The target is a DUF4143 domain-containing protein from Bifidobacterium.

Target sequence: MGGTNRIAYYRDEKGLEVDVILELVDGRWAAVGIKLSDLKVMEKNVDKLHAFKEKVCGNPLSQVREPEFMAFIVGRGDIAYRRDDGILVLPIATLGA

Starting antibody Fv, with heavy (H:) and light (L:) chains each numbered sequentially: VH: EVQLQQSGAELVKPGASVKLSCTASGFTVTYYAMHWVKQRPEQGLEWIGRIIFSNGDTKYDPKFQGKATITADTSSNTAYLQLSSLTSEDTAVYYCARLTGGEYWGQGTTLTVSS VL: DIVLTQSQKFMSTSVGDRVSVTCKASQNISMLLAWYQQKPGQSPKALIYSADTRQSGVPDRFTGSGSGTDFTLTISNVQSEDLAEYFCQQSLNFPTTFGGGTKLEIK

Predicted complex (target, then binder):
């Protein structure tokens, strides 16, 4: 097991929100939304995840690299897949052992 | 509201090239991909490929590689489909579409290839 | 490529009836299936995505069901404006593929 504690919640003063920030090694990271109940909820939140990436990575003063991936964890389905915008969709049934 | 406005009908001769356009409004284009789909009555709907606006990444159905080139101009919210070495098999209606976060289609562009 | 088969190419029905359009995938696609309606001279319109979720503005007489390989679009209380071709589409793998379509005629 190694590395730093890697789970965080993000919310800024303008109401932009990401459910989980996964911190990886050497400044690498990922942003994850958790939308277990309804695929409509996931679809409504796609723009928020993209906007979060643009806010964090577009700030010339921050020097934050782009995330290694962005993903949603969802309650439905039995196959993990990648959306056409690059976001991963990870059914909870596909996670774990 | 999301709108995809496509360029007008084209009548072209075999062997030529054509470039079709699709202009998006009502959403942040850099968050999405734009897809192109060909429709002929006996062949149905055929996916050509897609481009991701934010980085220009493309994927194509192998049968359209060499025939189709998809590009985008993010500053004008416009995606393009270029078809080269046109033949009668390219006569079709061509659609642009956003297929995630809601599904939206342009009105279609009729291309006729006639000698 | 994932092949989507719509076994009935033509169906005829009457206003007020219930009709079911089927789509079978050549492999497990989970719930990654959409249904489209296309009227003559028009672009496709999305009805259902994720197998069973209605697109905004679609009447609730349109319902989708199924997962894995077998999917159904059900139109209850058919209306005259439902005259169209209906086709399915999978979004699991590139190239994304479409069913051959089912034309619904209303007497």
């Amino acid at each position: 097991m190694g590395g730093t504690n890697r789970i965080a919640y993000y919310r800024d003063e303008k109401g932009l929100e990401v459910d989980v920030i996964l911190e990886l090694v050497d400044g690498r990271w990922a942003a994850v939304g958790i939308k277990l109940s309804d695929l409509k909820v996931m679809e409504k939140n796609v723009d928020k995840l993209h906007a979060f990436k643009e806010k964090v990575c577009g700030n010339p003063l921050s020097q934050v690299r782009e995330p290694e991936f962005m993903a949603f964890i969802v309650g439905r389905g039995d196959i993990a897949y990648r959306r056409d915008d690059g976001i991963l969709v990870l059914p909870i049934a596909t996670l774990g052992a | 509201e999301v709108q995809l406005q496509q360029s007008g009908a084209e009548l072209v001769k075999p062997g030529a090239s054509v470039k079709l356009s699709c202009t998006a409004s009502g959403f942040t284009v850099t968050y999405y991909a734009m897809h192109w789909v060909k429709q002929r009555p006996e062949q149905g709907l055929e996916w050509i490929g897609r481009i991701i606006f934010s980085n220009g990444d493309t994927k194509y159905d192998p049968k359209f590689q060499g025939k189709a080139t998809i590009t985008a101009d993010t500053s004008s919210n416009t995606a393009y489909l270029q078809l080269s070495s046109l033949t009668s098999e390219d006569t079709a209606v061509y659609y642009c579409a956003r297929l995630t976060g809601g599904e939206y289609w342009g009105q279609g562009t009729t291309l006729t290839v006639s000698s | 490529d994932i092949v989507l088969t719509q076994s009935q190419k033509f169906m005829s029905t009457s206003v007020g009836d219930r009709v079911s359009v089927t789509c079978k995938a050549s492999q497990n696609i989970s719930m990654l299936l959409a249904w489209y309606q296309q009227k003559p001279g028009q672009s496709p319109k999305a009805l259902i995505y994720s197998a069973d979720t209605r697109q905004s503005g679609v009447p609730d007489r349109f319902t989708g069901s199924g997962s894995g390989t077998d999917f159904t679009l059900t139109i209850s209380n058919v209306q005259s404006e439902d005259l169209a071709e209906y086709f399915c589409q999978q979004s699991l793998n590139f190239p994304t593929t479409f069913g051959g379509g089912t034309k619904l005629e209303i007497k």

None of these binders has been made or tested, so every structure and binding effect here is a prediction.

If histidine is engineered in place of H:Tyr32, the target is predicted to find the antibody a looser partner. The tyrosine rests against target Asp47 and hydrogen-bonds to it. The shorter histidine may not reach as well, though the variant cannot be placed reliably. The starting Fv remains the working design.

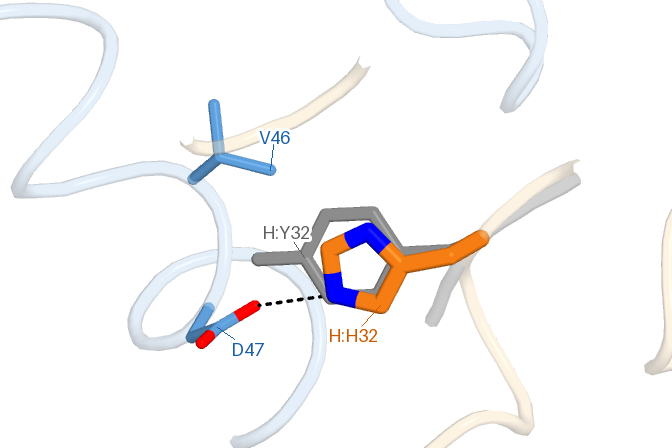
Histidine in place of H:Tyr32 near target Val46 and Asp47, with the old side chain gray, the new one orange and target residues blue. Throughout, dashed lines are the polar contacts of just the one model drawn; a bond that most other predictions lack is treated as absent in the text.

In the model, leucine in place of H:Tyr31 renders the binder less sticky. The tyrosine lies across Asp47, His50 and Ala51 on a target helix, hydrogen-bonding to Glu54 and, through its backbone, to His50. Leucine's position is uncertain, but it offers neither a broad ring nor a hydroxyl. The tyrosine stays.

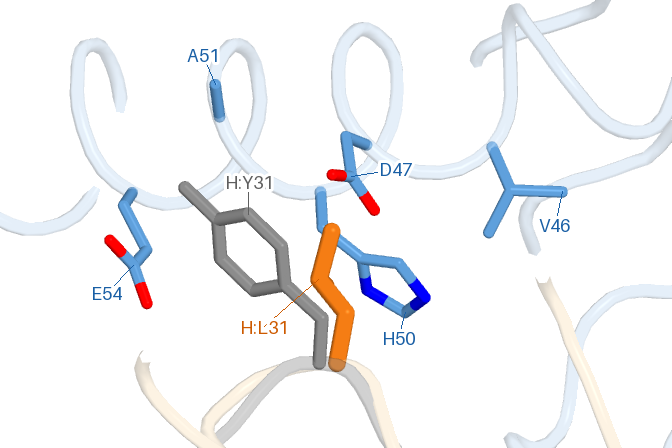
Leucine in place of H:Tyr31, overlaid on the earlier pose, with target Asp47, His50, Ala51 and Glu54.

On this prediction, leucine in place of H:Thr100 plus histidine in place of L:Ser30 would weaken binding. Each edit removes a hydroxyl suited to bonding with a target carboxylate: the threonine's partner is Asp84, the serine's Asp78. No dependable pose emerges, neither edit can be blamed alone, and both are dropped.

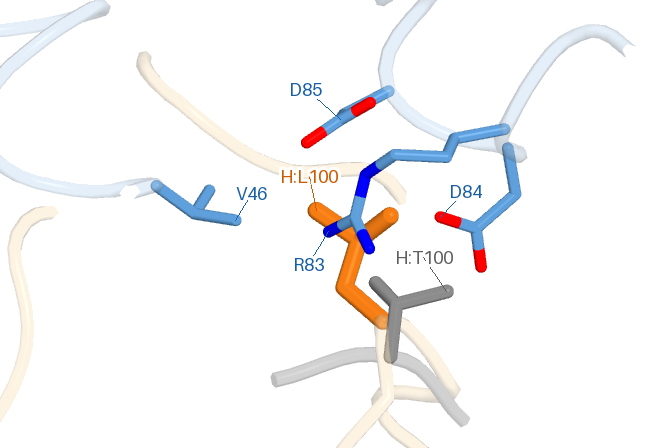
Leucine in place of H:Thr100, overlaid on the earlier pose, with target Arg83, Asp84 and Asp85.

Proline in place of H:Ala33 likely disfavors complex formation. Alanine's methyl group sits against target Asp84. Proline could crowd that spot or bend the antibody loop, but the structure is too uncertain to say. Alanine is retained.

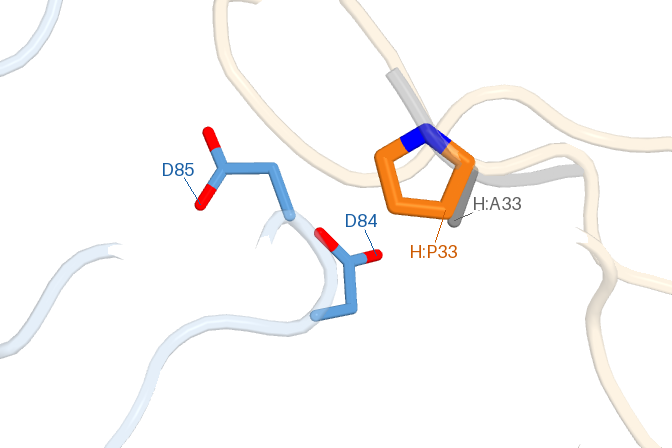
Proline in place of H:Ala33, overlaid on the earlier pose, with target Asp84 and Asp85.

With serine in place of H:Thr100, the target is expected to find a tighter partner. Serine keeps the hydrogen bond to target Asp84 while giving up threonine's packing against Arg83 and Asp84. The hydroxyl seems to be the useful part, and the extra methyl may get in the way. This variant becomes the working design.

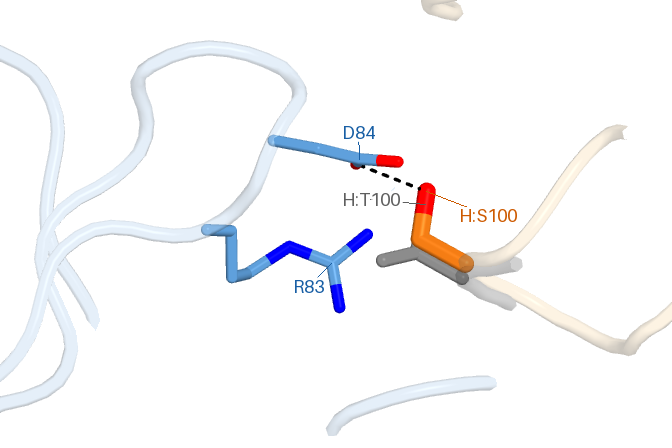
Serine in place of H:Thr100, with target Arg83 and Asp84.

As modelled, arginine in place of H:Tyr32 with asparagine in place of L:Asp52 makes the binder far less sticky. Arginine might seem a natural substitute for tyrosine's hydrogen bond to target Asp47, but no trustworthy pose supports that. Neutral asparagine, meanwhile, cannot keep the salt bridge to target Arg76. Either could be costly, and neither is kept.

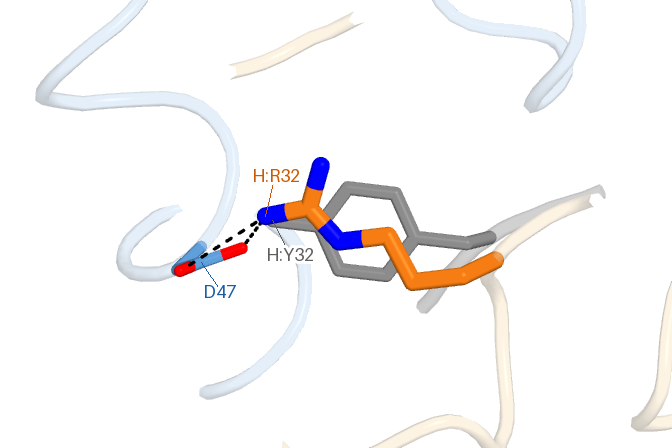
Arginine in place of H:Tyr32, with target Asp47.

Isoleucine in place of L:Leu92 would make binding much weaker, on this prediction. Leucine nestles against target Ile79, whereas the variant finds no convincing fit. The two side chains are isomers, which points to shape, perhaps isoleucine's branch next to the backbone. Leucine stays.

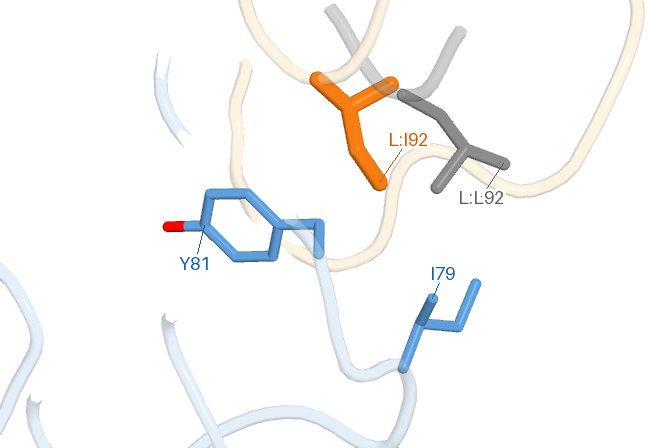
Isoleucine in place of L:Leu92, with target Ile79 and Tyr81.

Isoleucine in place of L:Met31 likely works against complex formation. It preserves methionine's contacts with target Arg76 and Gly77 but loses Leu39, possibly through shorter reach. A new hydrogen bond from L:Ser30 to the backbone of target Asp78 apparently does not compensate, and the working design is unchanged.

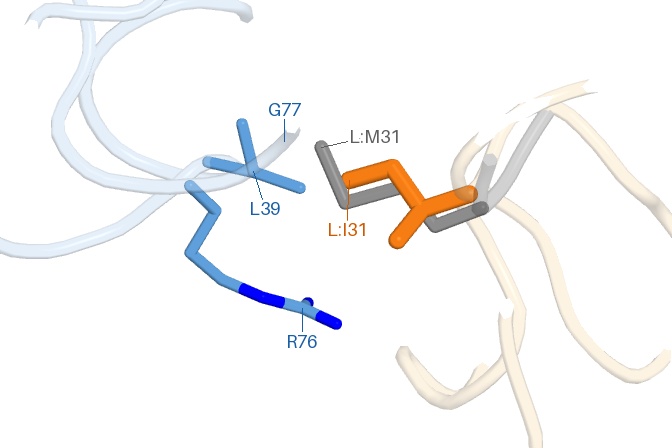
Isoleucine in place of L:Met31, with target Leu39, Arg76 and Gly77.

Put valine in place of L:Leu92, and the target is predicted to find a far looser partner. Leucine's contact with target Ile79 again gives way to an unresolved pose, and the edit is discarded. Valine shares isoleucine's early branch, adding to the suspicion that this shape fits poorly here.

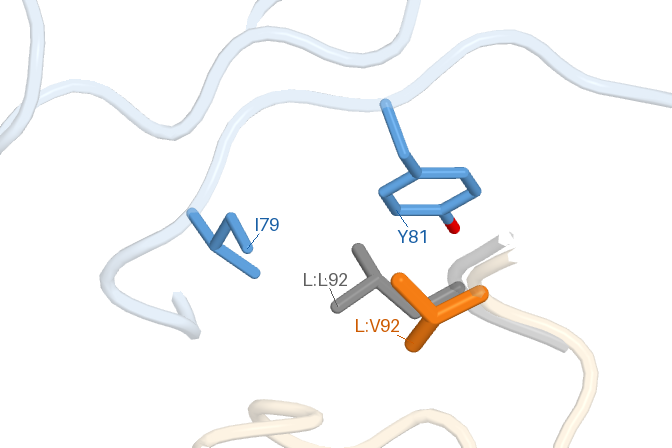
Valine in place of L:Leu92, with target Ile79 and Tyr81.

In the calculation, methionine in place of H:Leu99 and glycine in place of H:Ser100 leave the binder much less sticky. The leucine only grazes target Asp84, while the serine hydrogen-bonds to it. Losing that hydroxyl is a plausible cause, but with paired edits and no reliable structure it remains a guess. Both are set aside.

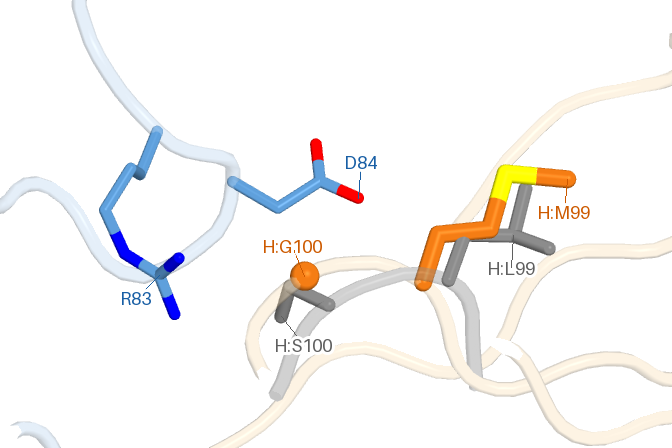
Glycine in place of H:Ser100 and methionine in place of H:Leu99, with target Arg83 and Asp84.

By this prediction, histidine in place of H:Glu103 would strengthen binding. Neither residue steadily touches the target, so direct contacts do not explain it. Elsewhere, H:Arg50 gains a hydrogen bond to the backbone of target Asp84, H:Ile52 meets target Asp85, and L:Asn28 meets target Ile79. Shedding a negative charge may ease the approach to this acidic patch. The edit joins the working design.

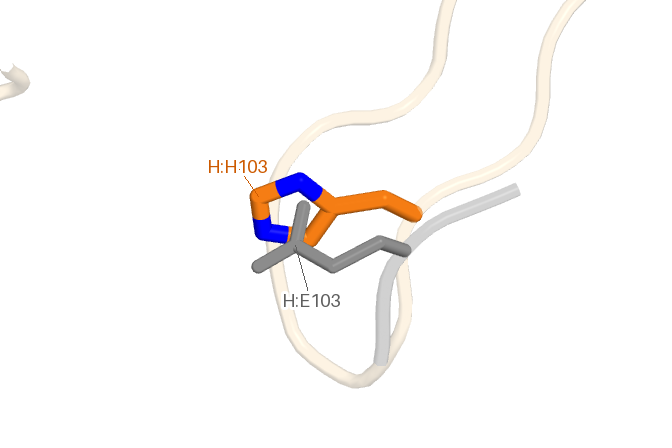
Histidine in place of H:Glu103, with no target residue near enough to draw.

Asparagine in place of H:Thr28 likely disfavors complex formation strongly. The threonine has no lasting target contact and the variant has no clear pose, so the contacts offer no explanation. An effect on loop shape is possible. Threonine remains.

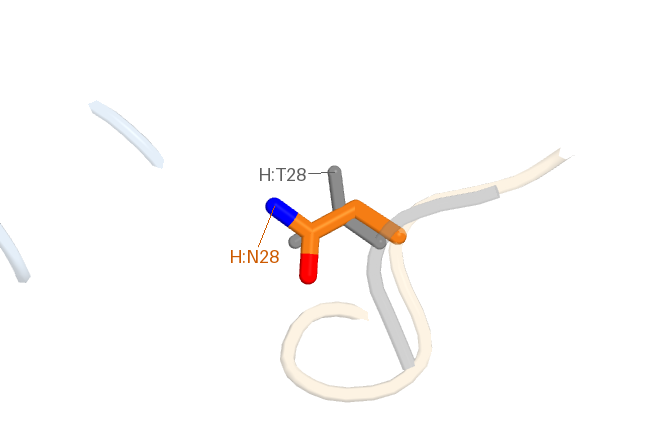
Asparagine in place of H:Thr28, overlaid on the earlier pose, with no target residue near enough to draw.

If the binder takes isoleucine in place of L:Met31 and tyrosine in place of L:Thr96, the target is expected to find it a tighter partner. The tyrosine reaches target Asp84, where threonine made no steady contact. Isoleucine trades methionine's contact with target Arg76 for Leu39 and Lys40. L:Asp52 gains a salt bridge to target Lys40, and H:Ser54 a hydrogen bond to target Lys53.

In exchange, H:Tyr32 and H:Gly101 lose their hydrogen bonds to target Asp47 and Glu43, and L:Ser30 leaves target Ile79. Isoleucine alone hurt an earlier design, so its value may depend on context, but tyrosine has not been tried separately. Both edits enter the working design.

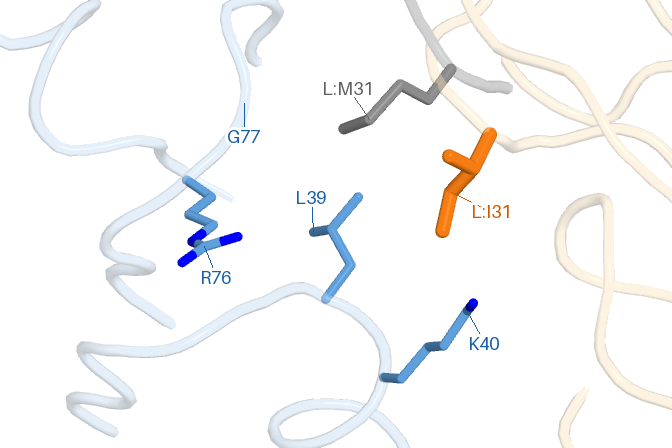
Isoleucine in place of L:Met31, with target Leu39, Lys40, Arg76 and Gly77.

In the model, arginine in place of H:Leu99 and valine in place of L:Leu32 render the binder less sticky. Local contacts hardly explain it: arginine still only brushes target Asp84, and valine still meets target Tyr81. Hydrogen bonds reshuffle elsewhere, returning at target Asp47 and Glu43 while those from H:Ser54 to target Lys53 and L:Asn28 to target Asp78 disappear. Neither edit is adopted.

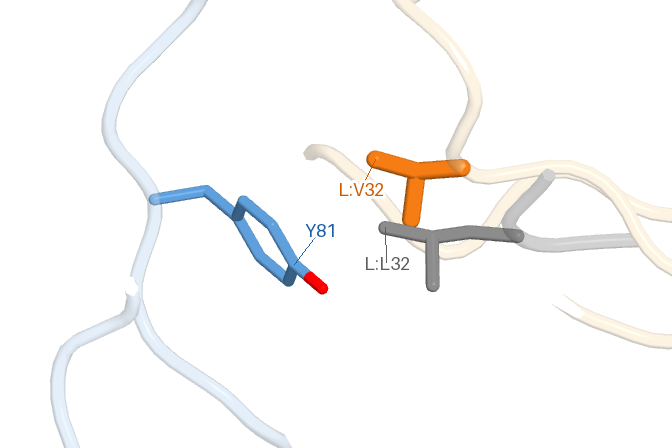
Valine in place of L:Leu32, with target Tyr81.

Glutamine in place of H:Ala33 would make predicted binding far weaker. Alanine fits against target Asp84, while the glutamine variant cannot be positioned with confidence. Together with the proline result, this suggests little spare room, and alanine stays.

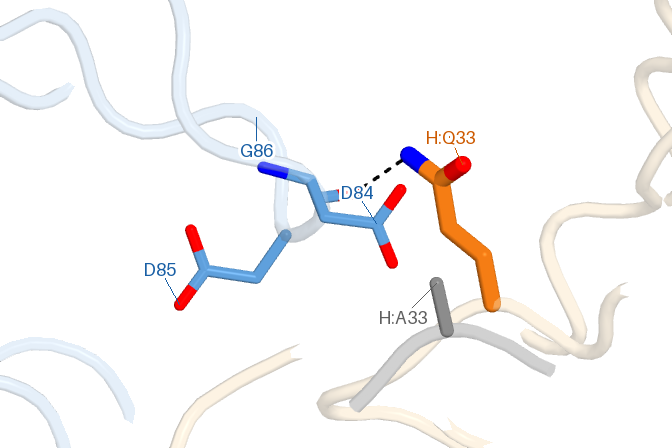
Glutamine in place of H:Ala33, with target Asp84, Asp85 and Gly86.

Phenylalanine in place of H:Tyr32 likely leaves complex formation about the same. In the working design, the tyrosine no longer hydrogen-bonds to target Asp47, and either ring merely skims it. The hydroxyl therefore seems dispensable here, but with nothing gained, tyrosine is kept.

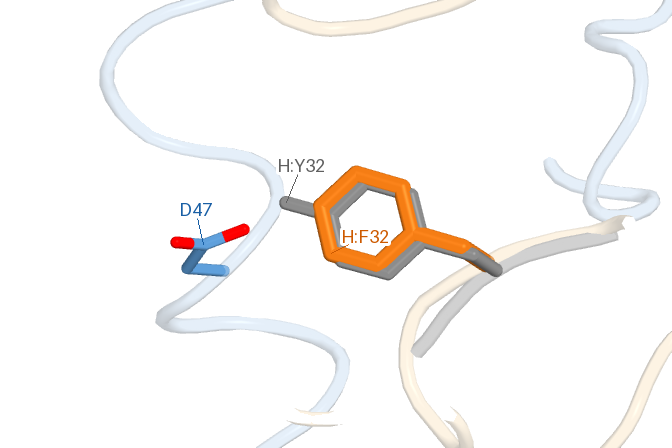
Phenylalanine in place of H:Tyr32, with target Asp47.

With arginine in place of both H:His35 and H:Ser100, the target is predicted to find a much looser partner. Both original residues hydrogen-bond to target Asp84. The arginines form salt bridges, H:Arg35 with target Asp84 and H:Arg100 with target Asp47, but the antibody shifts. Despite some gains elsewhere, H:Thr30 loses target Glu54, and H:Tyr31 loses target Ala51 and its backbone bond to target His50. The long side chains may pair charges at the expense of overall fit. Both are dropped.

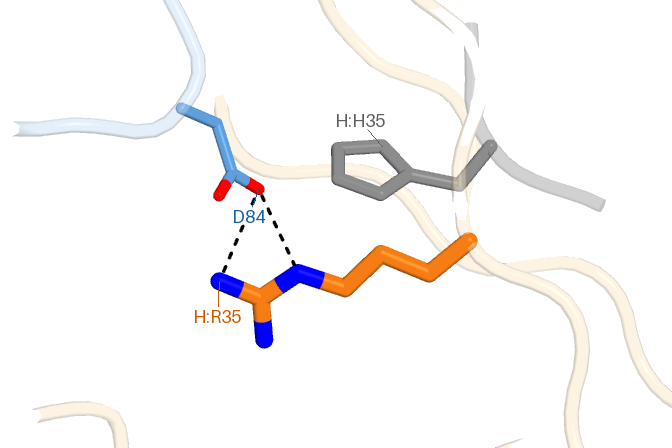
Arginine in place of H:His35, with target Asp84.

As computed, asparagine in place of H:Tyr32 and isoleucine in place of H:Ala33 make the binder far less sticky. Asparagine gives up the faint touch on target Asp47, while isoleucine extends alanine's contact with target Asp84 to Asp85. The same links from H:Thr30 and H:Tyr31 to the target helix vanish again, suggesting that the pair disturbs this loop. Neither is carried forward.

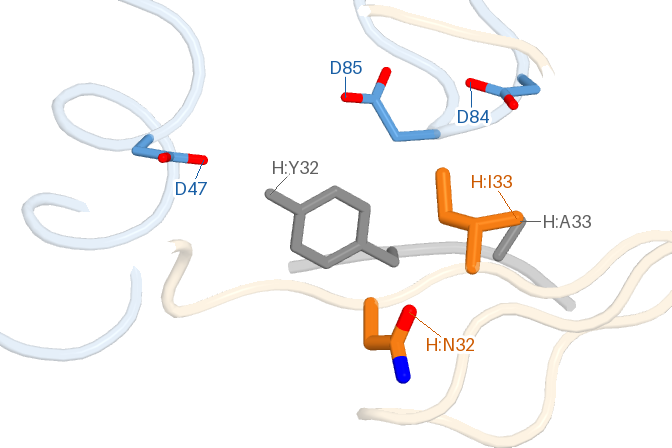
Isoleucine in place of H:Ala33 and asparagine in place of H:Tyr32, with target Asp47, Asp84 and Asp85.

The best design overall carries H:Ser100, H:His103, L:Ile31 and L:Tyr96. It is predicted to bind far better than the starting Fv, with moderate confidence in the modelled interface.

Final sequence: VH: EVQLQQSGAELVKPGASVKLSCTASGFTVTYYAMHWVKQRPEQGLEWIGRIIFSNGDTKYDPKFQGKATITADTSSNTAYLQLSSLTSEDTAVYYCARLSGGHYWGQGTTLTVSS VL: DIVLTQSQKFMSTSVGDRVSVTCKASQNISILLAWYQQKPGQSPKALIYSADTRQSGVPDRFTGSGSGTDFTLTISNVQSEDLAEYFCQQSLNFPYTFGGGTKLEIK

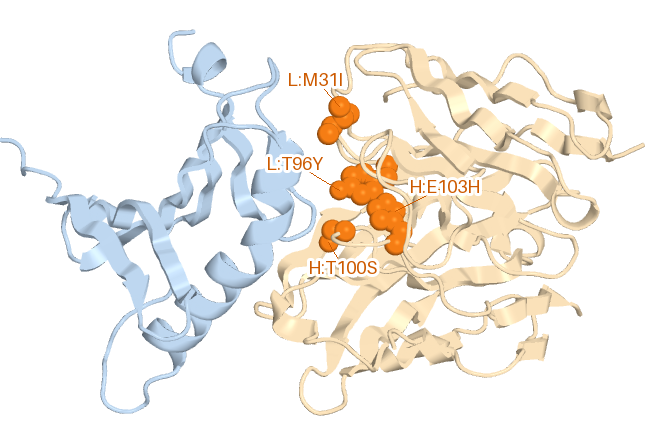
The final complex, with the target pale blue, the binder pale orange and the changed side chains as orange spheres.

The predictions favor a binder that surrounds target Asp84 without crowding it: a small alanine at H:33, compact hydrogen-bond donors at H:35 and H:100, H:Arg50 bonding to its backbone, and L:Tyr96 alongside. On the target helix, they favor the broad ring of H:Tyr31, with the hydroxyls of H:Thr30 and H:Ser54 meeting target Glu54 and Lys53. At H:32, tyrosine or phenylalanine serves in the final setting.

The light chain supplies leucines at L:32 and L:92 against target Tyr81, an acid at L:52 for target Lys40, and L:Ile31 against target Leu39 and Lys40, favored only in the variant that also brings L:Tyr96. Outside the contacts, histidine is preferred to glutamate at H:103, and threonine to asparagine at H:28. The predictions discourage bulk at H:33, early branching at L:92, and new salt bridges or packing that come at the cost of the hold on the helix.